Our target was a bacterial protein containing a DUF4254 domain, and the stretch used here may be just one domain of it. Its site was mostly helical, a hydrophobic patch bordered by charged side chains.

Here is the target: MEKTRRIELIQRSLGLRHKLKVHESSKLPDSHEELAVMLIAKWELEDELHAIEQMLAQSRHDNVQKKRQEMESSKGPLKKKKKV

And here is the starting binder, a nanobody: QVQLVESGGGLVQPGGSLRLSCAASGFIIKDSLMTWVRQAPGKGPEWIAVISEDGTIWRTDSTKGRFTISRDNAKNTLYLQMTSLKPEDTALYYCAKIDLNGGLTYYRGPGTQVTVSS

Backbone model:
């Protein structure tokens, strides 16, 4: 994943988490119609946040795997030559 | 732990009927605000119906009375009876428990697919 795209996703996830905190502080409605609107709003926010967090988690996992493989490659020959 | 598992979906021809079931565990349906939500491909979720703890029912006008929410408290199971099905009813149907203690939270199952096609 491109660095700029990853930064955009992080920023959006933080905005969604803020919106969810505001939603959690909202006064509960008096009617089923209003409750349904409130539920659907939260449902959409949580779905988008979850999708973004899954993409970011996969990107972090891929980067860790790349760095581990690069470090193992660069250490292989030099690590084998120990002086007695 | 709250678990909801929907079933009863499938392929049906226009004009057909289906009854969706939602088996609940880890809580008592009778004491809970329960709802059905559907989501068609590429569309946002659509609230369909709610049954409250006292049995009061609310339904969205968009289904024009073709869908009926109900529950069996002895079996701890929620139902959605769907009749006169149309292609626009094609969607993933979710059962959800709404919890209002300390703000709105919800728990949902994985959904059951309903496909209405000739």
């Amino acid at each position: 994943m491109e660095k700029t795209r990853r930064i955009e996703l992080i920023q959006r996830s933080l905005g969604l988490r803020h919106k969810l905190k505001v939603h959690e502080s909202s006064k509960l409605p008096d009617s089923h119609e209003e409750l349904a609107v409130m539920l659907i709003a939260k449902w959409e926010l949580e779905d988008e946040l979850h999708a973004i967090e899954q993409m970011l988690a996969q990107s972090r996992h891929d980067n860790v795997q790349k760095k581990r493989q690069e470090m193992e490659s660069s250490k292989g020959p030099l690590k084998k030559k120990k002086k007695v | 732990q709250v678990q909801l598992v929907e079933s009863g979906g499938g392929l049906v021809q226009p004009g057909g009927s289906l009854r969706l079931s939602c088996a609940a565990s880890g809580f008592i349906i009778k004491d809970s605000l329960m709802t059905w939500v559907r989501q068609a491909p590429g569309k946002g979720p659509e609230w369909i119906a709610v049954i409250s703890e006292d049995g009061t029912i609310w339904r969205t006008d968009s289904t024009k009375g073709r869908f009926t929410i109900s529950r069996d408290n002895a079996k701890n199971t929620l139902y959605l009876q769907m009749t006169s099905l149309k292609p626009e009813d094609t969607a993933l149907y979710y059962c959800a428990k709404i919890d209002l203690n300390g703000g709105l939270t919800y728990y949902r199952g994985p959904g059951t697919q309903v496909t209405v096609s000739s």

Every structure and binding effect I describe was computed, so please don't take any as an experimental finding. Numbering runs sequentially along each chain, without an antibody scheme.

At the start, the binder's framework residues V37, P45, W47, Y94 and R108 covered the area around target I40 and W43, and R108 formed a salt bridge with target D47. CDR2 met target H32, CDR1 touched target L35, and CDR3 reached from target L28 to E46. A script made each design from the best one so far, which I'll call the template.

We begin in CDR3 with Y106N, which likely disfavored complex formation, going by the prediction. The tyrosine had rested against target L39, K42, W43 and E46 and hydrogen-bonded to E46. Asparagine was probably too short to span them, and the binder could no longer be placed reliably.

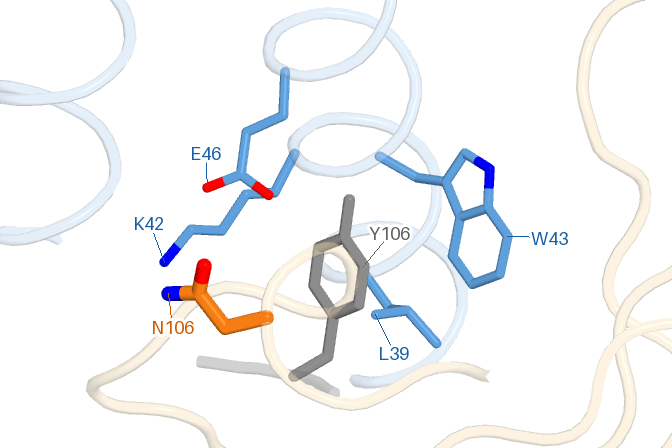
Y106N is laid onto the earlier pose, with the old side chain gray, the new one orange, and target L39, K42, W43 and E46 blue. Each close-up shows one of several predicted models, with close polar atoms joined by dashes; the discussion ignores those that don't recur across predictions.

Y106S was worth a look, because it impaired predicted binding. Serine kept a hydroxyl but lacked the ring that had carried it out to target E46. Again no dependable pose emerged, suggesting that a hydroxyl alone was not enough.

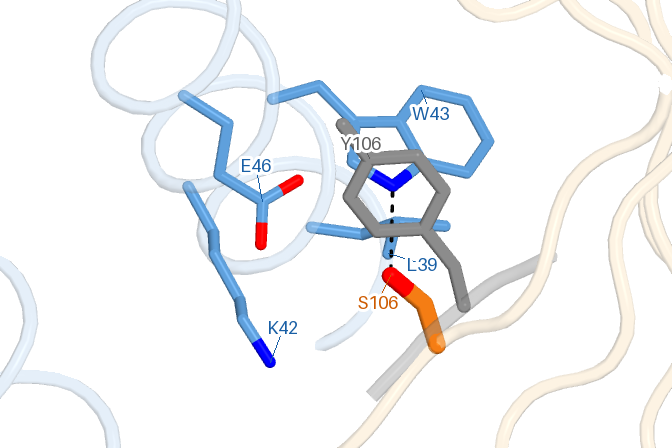
Y106S is shown with target L39, K42, W43 and E46.

With T56W in CDR2, the binder was expected to bind less strongly. Threonine had touched target H32, and a bulky indole may have crowded that spot, though the new structure was too uncertain to tell.

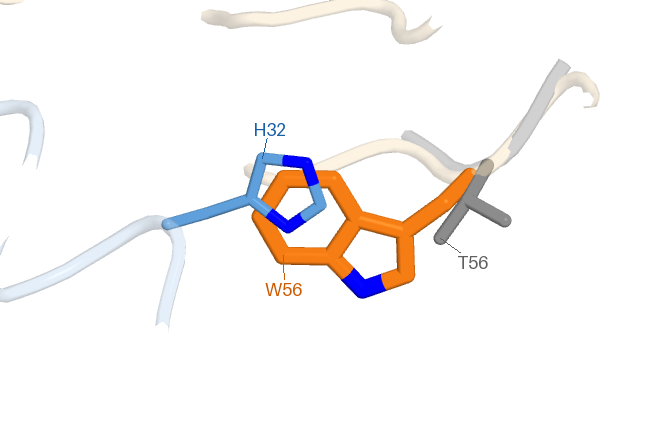
T56W is laid onto the earlier pose beside target H32.

The model suggested that A96Y+T105Q, both in CDR3, left affinity about where it was. The old residues had only grazed target W43 and K42, respectively. Now the binder sat differently, with Y96 hydrogen-bonding to target H32 and lying against H32, L35 and L39, while Q105 found no steady partner. This arrangement brought no clear advantage, so the template stayed.

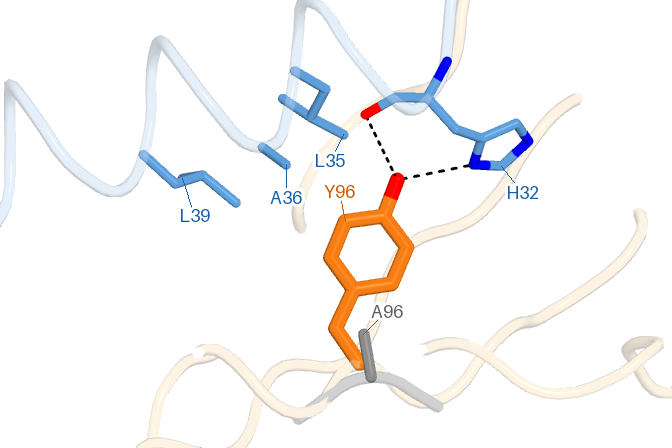
A96Y is shown with target H32, L35, A36 and L39, with the old binder laid onto the new pose.

L104N, also in CDR3, was predicted to disfavor complex formation. Leucine had nestled against target L35, M38 and L39, while its backbone hydrogen-bonded to target K42. A polar amide presumably suited those greasy neighbors poorly, and the pose became uncertain.

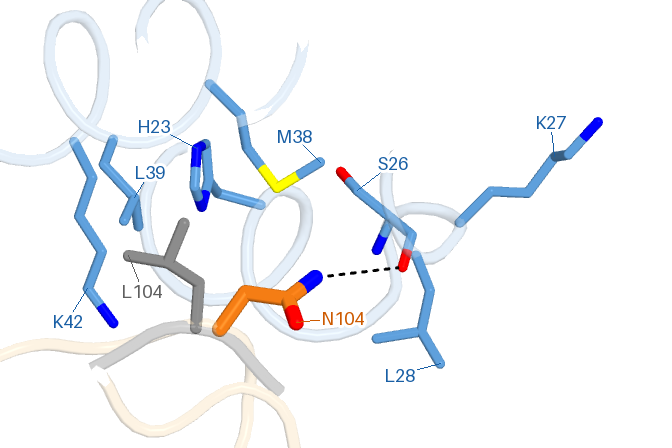
L104N is shown among target residues including L28, M38, L39 and K42.

T35S+L100S deserved a look, as it weakened computed binding and left the pose unresolved. In CDR1, T35 had only brushed target L39, whereas L100 in CDR3 had leaned on target L28 and L35. I suspect the lost leucine, but the mutations were never separated.

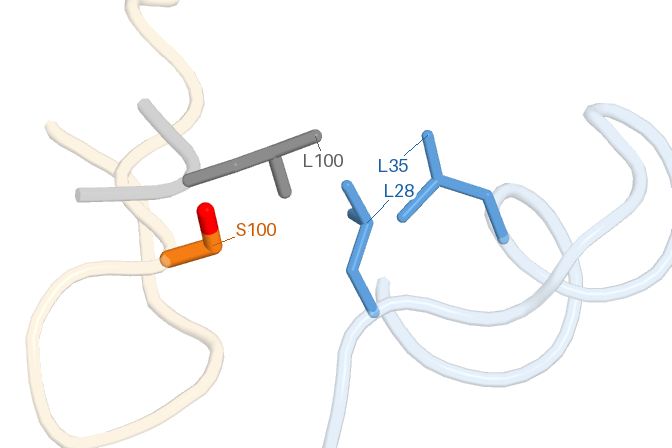
L100S is shown with target L28 and L35.

Given A96D, the binder was predicted to hold the target less tightly. Alanine had sat at the edge of target W43, where burying a carboxylate could be costly, but there was no trustworthy pose to check this against.

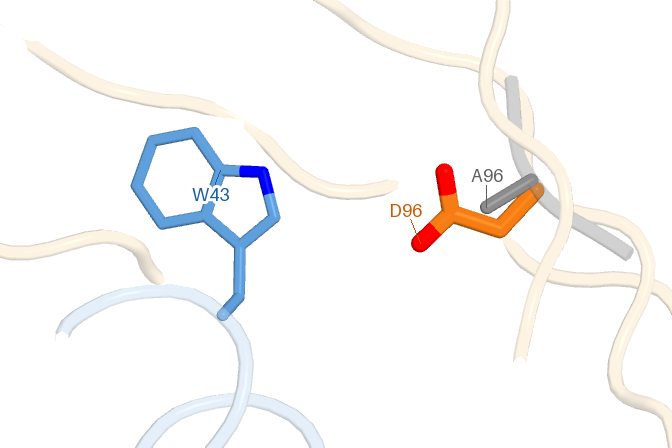
A96D is shown beside target W43.

The model suggested that L33H, in CDR1, left affinity higher than before. Leucine had contacted target L35, yet histidine made no lasting contact with the target, so the contacts don't explain the gain. This design became the template.

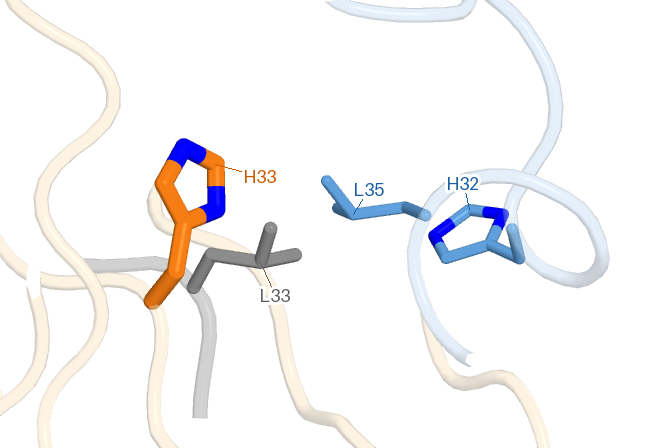
L33H is shown with target H32 and L35.

Back in CDR3, L104D strongly disfavored complex formation in the prediction, and no convincing pose was found. Where leucine had met target L35, M38 and L39, aspartate would probably have had to shed water with little in return.

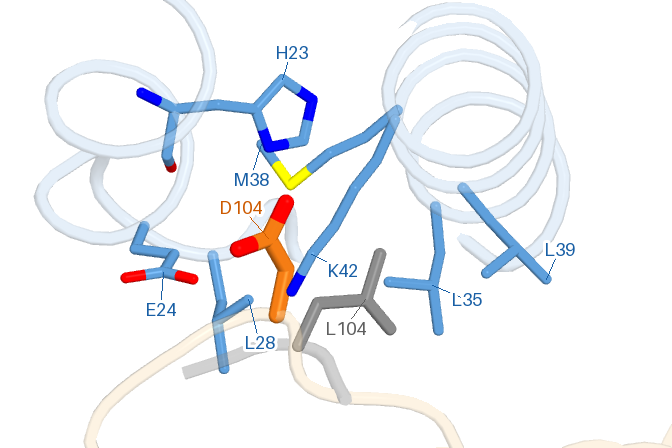
L104D is shown among target residues including L35, M38, L39 and K42.

S52Y+G103S was worth a look, because it improved predicted binding. In CDR2, S52 had scarcely reached target H32, whereas the longer tyrosine hydrogen-bonded to it. In CDR3, G103 had skimmed target L28, and serine lightly touched both E24 and L28. Binder A96 also settled against target W43. Either mutation could have been responsible, and both joined L33H in the template.

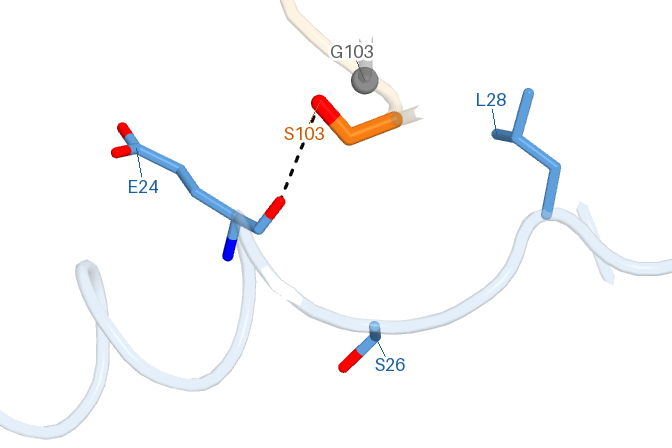
G103S is shown with target E24, S26 and L28.

With S103K+L104I, the binder was expected to bind far less strongly, and its placement became unreliable. Lysine put a long, charged chain where serine had grazed target E24 and L28. Isoleucine stayed hydrophobic but branched nearer the backbone, which had hydrogen-bonded to target K42. Either change might have spoiled the fit.

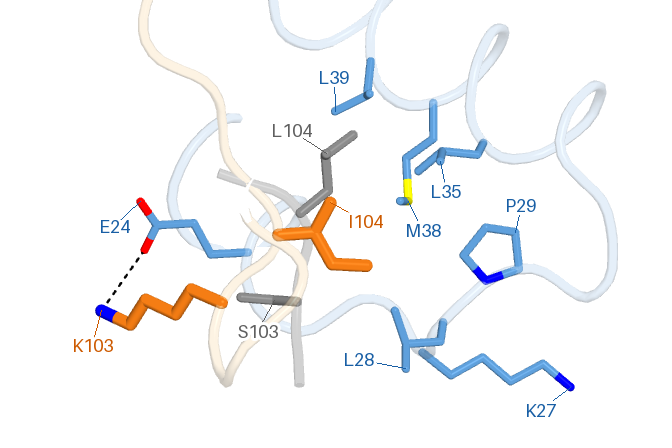
S103K+L104I is shown among target residues including E24, L28, L35, M38 and L39.

The model suggested that L104M left affinity lower than before. Methionine kept the backbone hydrogen bond and lay against target M38, L39 and K42, but it gave up target L35, and binder A96 lost its contact with target W43. Shape, then, seemed to matter along with hydrophobicity.

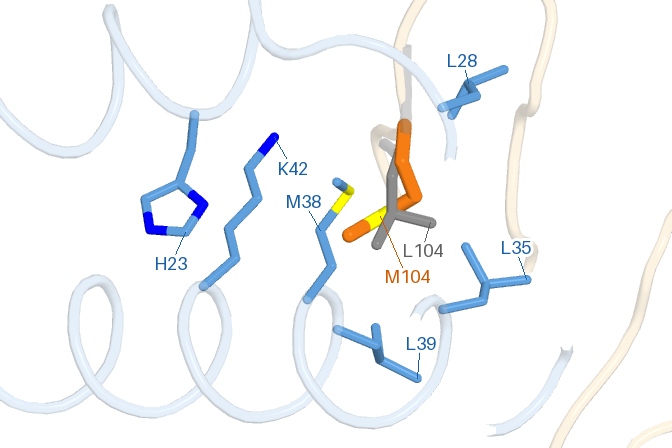
L104M is shown among target residues including L35, M38, L39 and K42.

W58L+G102Y likely left complex formation about unchanged, as modelled. In CDR2, leucine touched target H32 as tryptophan had. In CDR3, Y102 only grazed target L28, where glycine had grazed S26 and L28. Binder W47 lost contact with target L35 and L39, at no evident net cost. Neither mutation was carried forward.

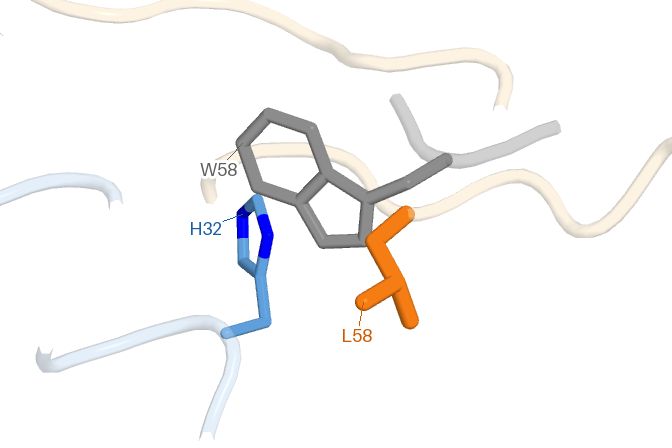
W58L is shown beside target H32.

L104H merited a look, because it severely impaired predicted binding. The binder had no well-defined pose, so I can only infer that a flat, polar ring was a poor substitute for leucine against target L35, M38 and L39.

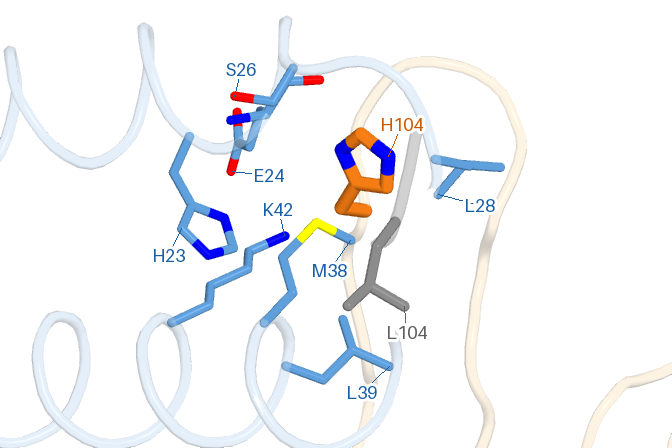
L104H is shown among target residues including L28, M38, L39 and K42.

Given W58Y, the binder was expected to bind more strongly. Tyrosine stayed against target H32, and the changes came elsewhere. Binder V37 gained contact with target I40, binder W47 let go of target L35 and L39, and binder Y52 lost its hydrogen bond to H32. Perhaps the smaller ring let the framework seat better, though size alone can't explain it, since the design with leucine here had gained nothing. W58Y entered the template.

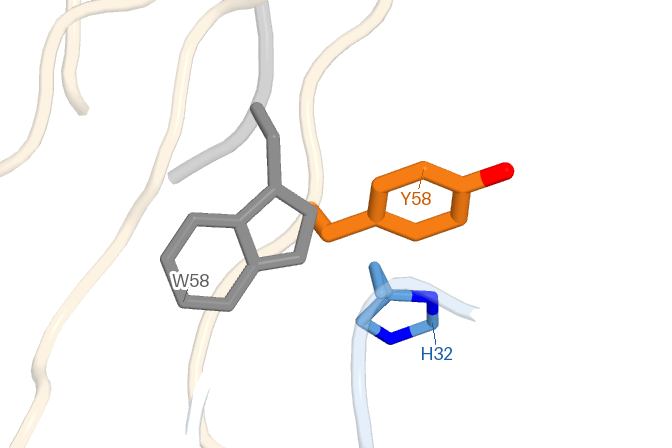
W58Y is shown beside target H32.

The model suggested that Y52D+Y58W left affinity lower than the template's. Both tyrosines had rested on target H32; now D52 hydrogen-bonded to it and W58 lay against it. Binder W47 and V50 also reached H32, and binder I98 met target L39, but the contact between binder V37 and target I40 disappeared. Undoing W58Y may account for the decline, so the aspartate's own effect remained unclear.

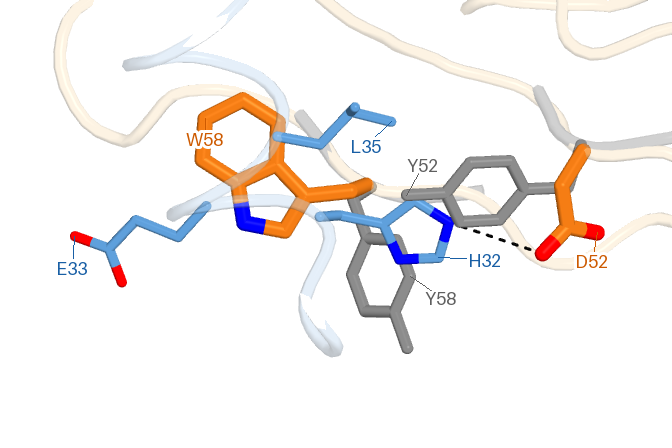
Y52D+Y58W is shown with target H32, E33 and L35.

I98M, in CDR3, likely disfavored complex formation, according to the calculation. Both side chains only brushed target L39, and binder W47 gained a contact with target H32, so the contacts offered no clear reason.

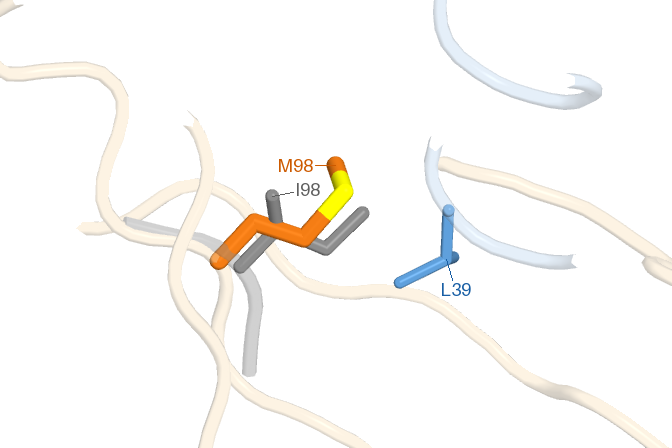
I98M is shown beside target L39.

Y106K was worth a look, because it greatly impaired predicted binding. Lysine kept none of tyrosine's contacts with target L39, K42, W43 and E46, even though its charge might have paired with E46. The pose shifted, separating binder V37 from target I40 and binder S103 from target E24, and breaking the backbone hydrogen bond from binder L104 to target K42. The ring apparently helped hold the wider interface in register.

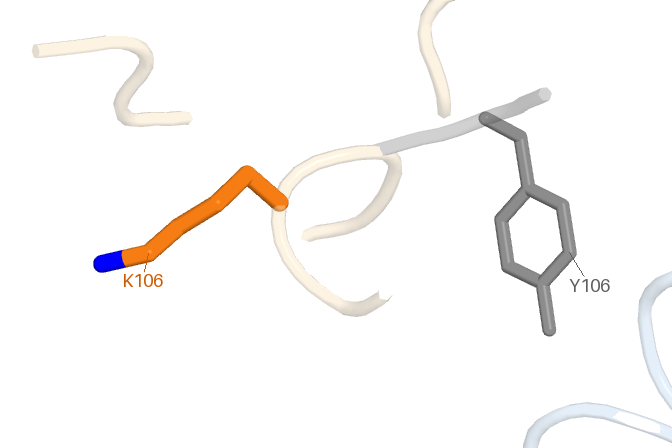
Y106K is shown with the old binder laid onto the new pose and no target residue near enough to draw.

That left L33H+S52Y+W58Y+G103S as the best design overall. It was predicted to bind far better than the starting nanobody, with a confidently modelled interface.

Here is its sequence: QVQLVESGGGLVQPGGSLRLSCAASGFIIKDSHMTWVRQAPGKGPEWIAVIYEDGTIYRTDSTKGRFTISRDNAKNTLYLQMTSLKPEDTALYYCAKIDLNGSLTYYRGPGTQVTVSS

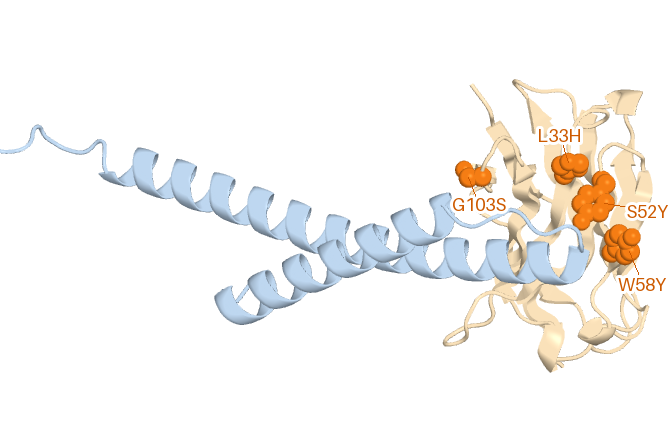
The whole final complex is shown with the target pale blue, the binder pale orange, and the side chains that differ from the start as orange spheres.

So what does this target want? Above all, the predictions favored two CDR3 anchors. One was tyrosine at 106, with its ring against target L39, K42 and W43 and a hydrogen bond to E46. The other was leucine at 104, beside target M38 and L39, with its backbone bonded to K42. Around them, binder L100 covered target L28 and L35, and a small A96 sat against target W43. The framework supplied hydrophobic and aromatic contacts around target I40 and W43, plus the salt bridge from binder R108 to target D47, although those positions were never varied.

Toward the edges, the predictions favored tyrosines at binder positions 52 and 58 against target H32, histidine at binder 33, and serine at binder 103, remembering that Y52 and S103 arrived together. They argued against small polar residues or lysine at 106, polar or charged residues at 104, aspartate at 96, tryptophan at 56 and methionine at 98. And at 104, even a substitute as conservative as methionine was predicted to fall short of leucine.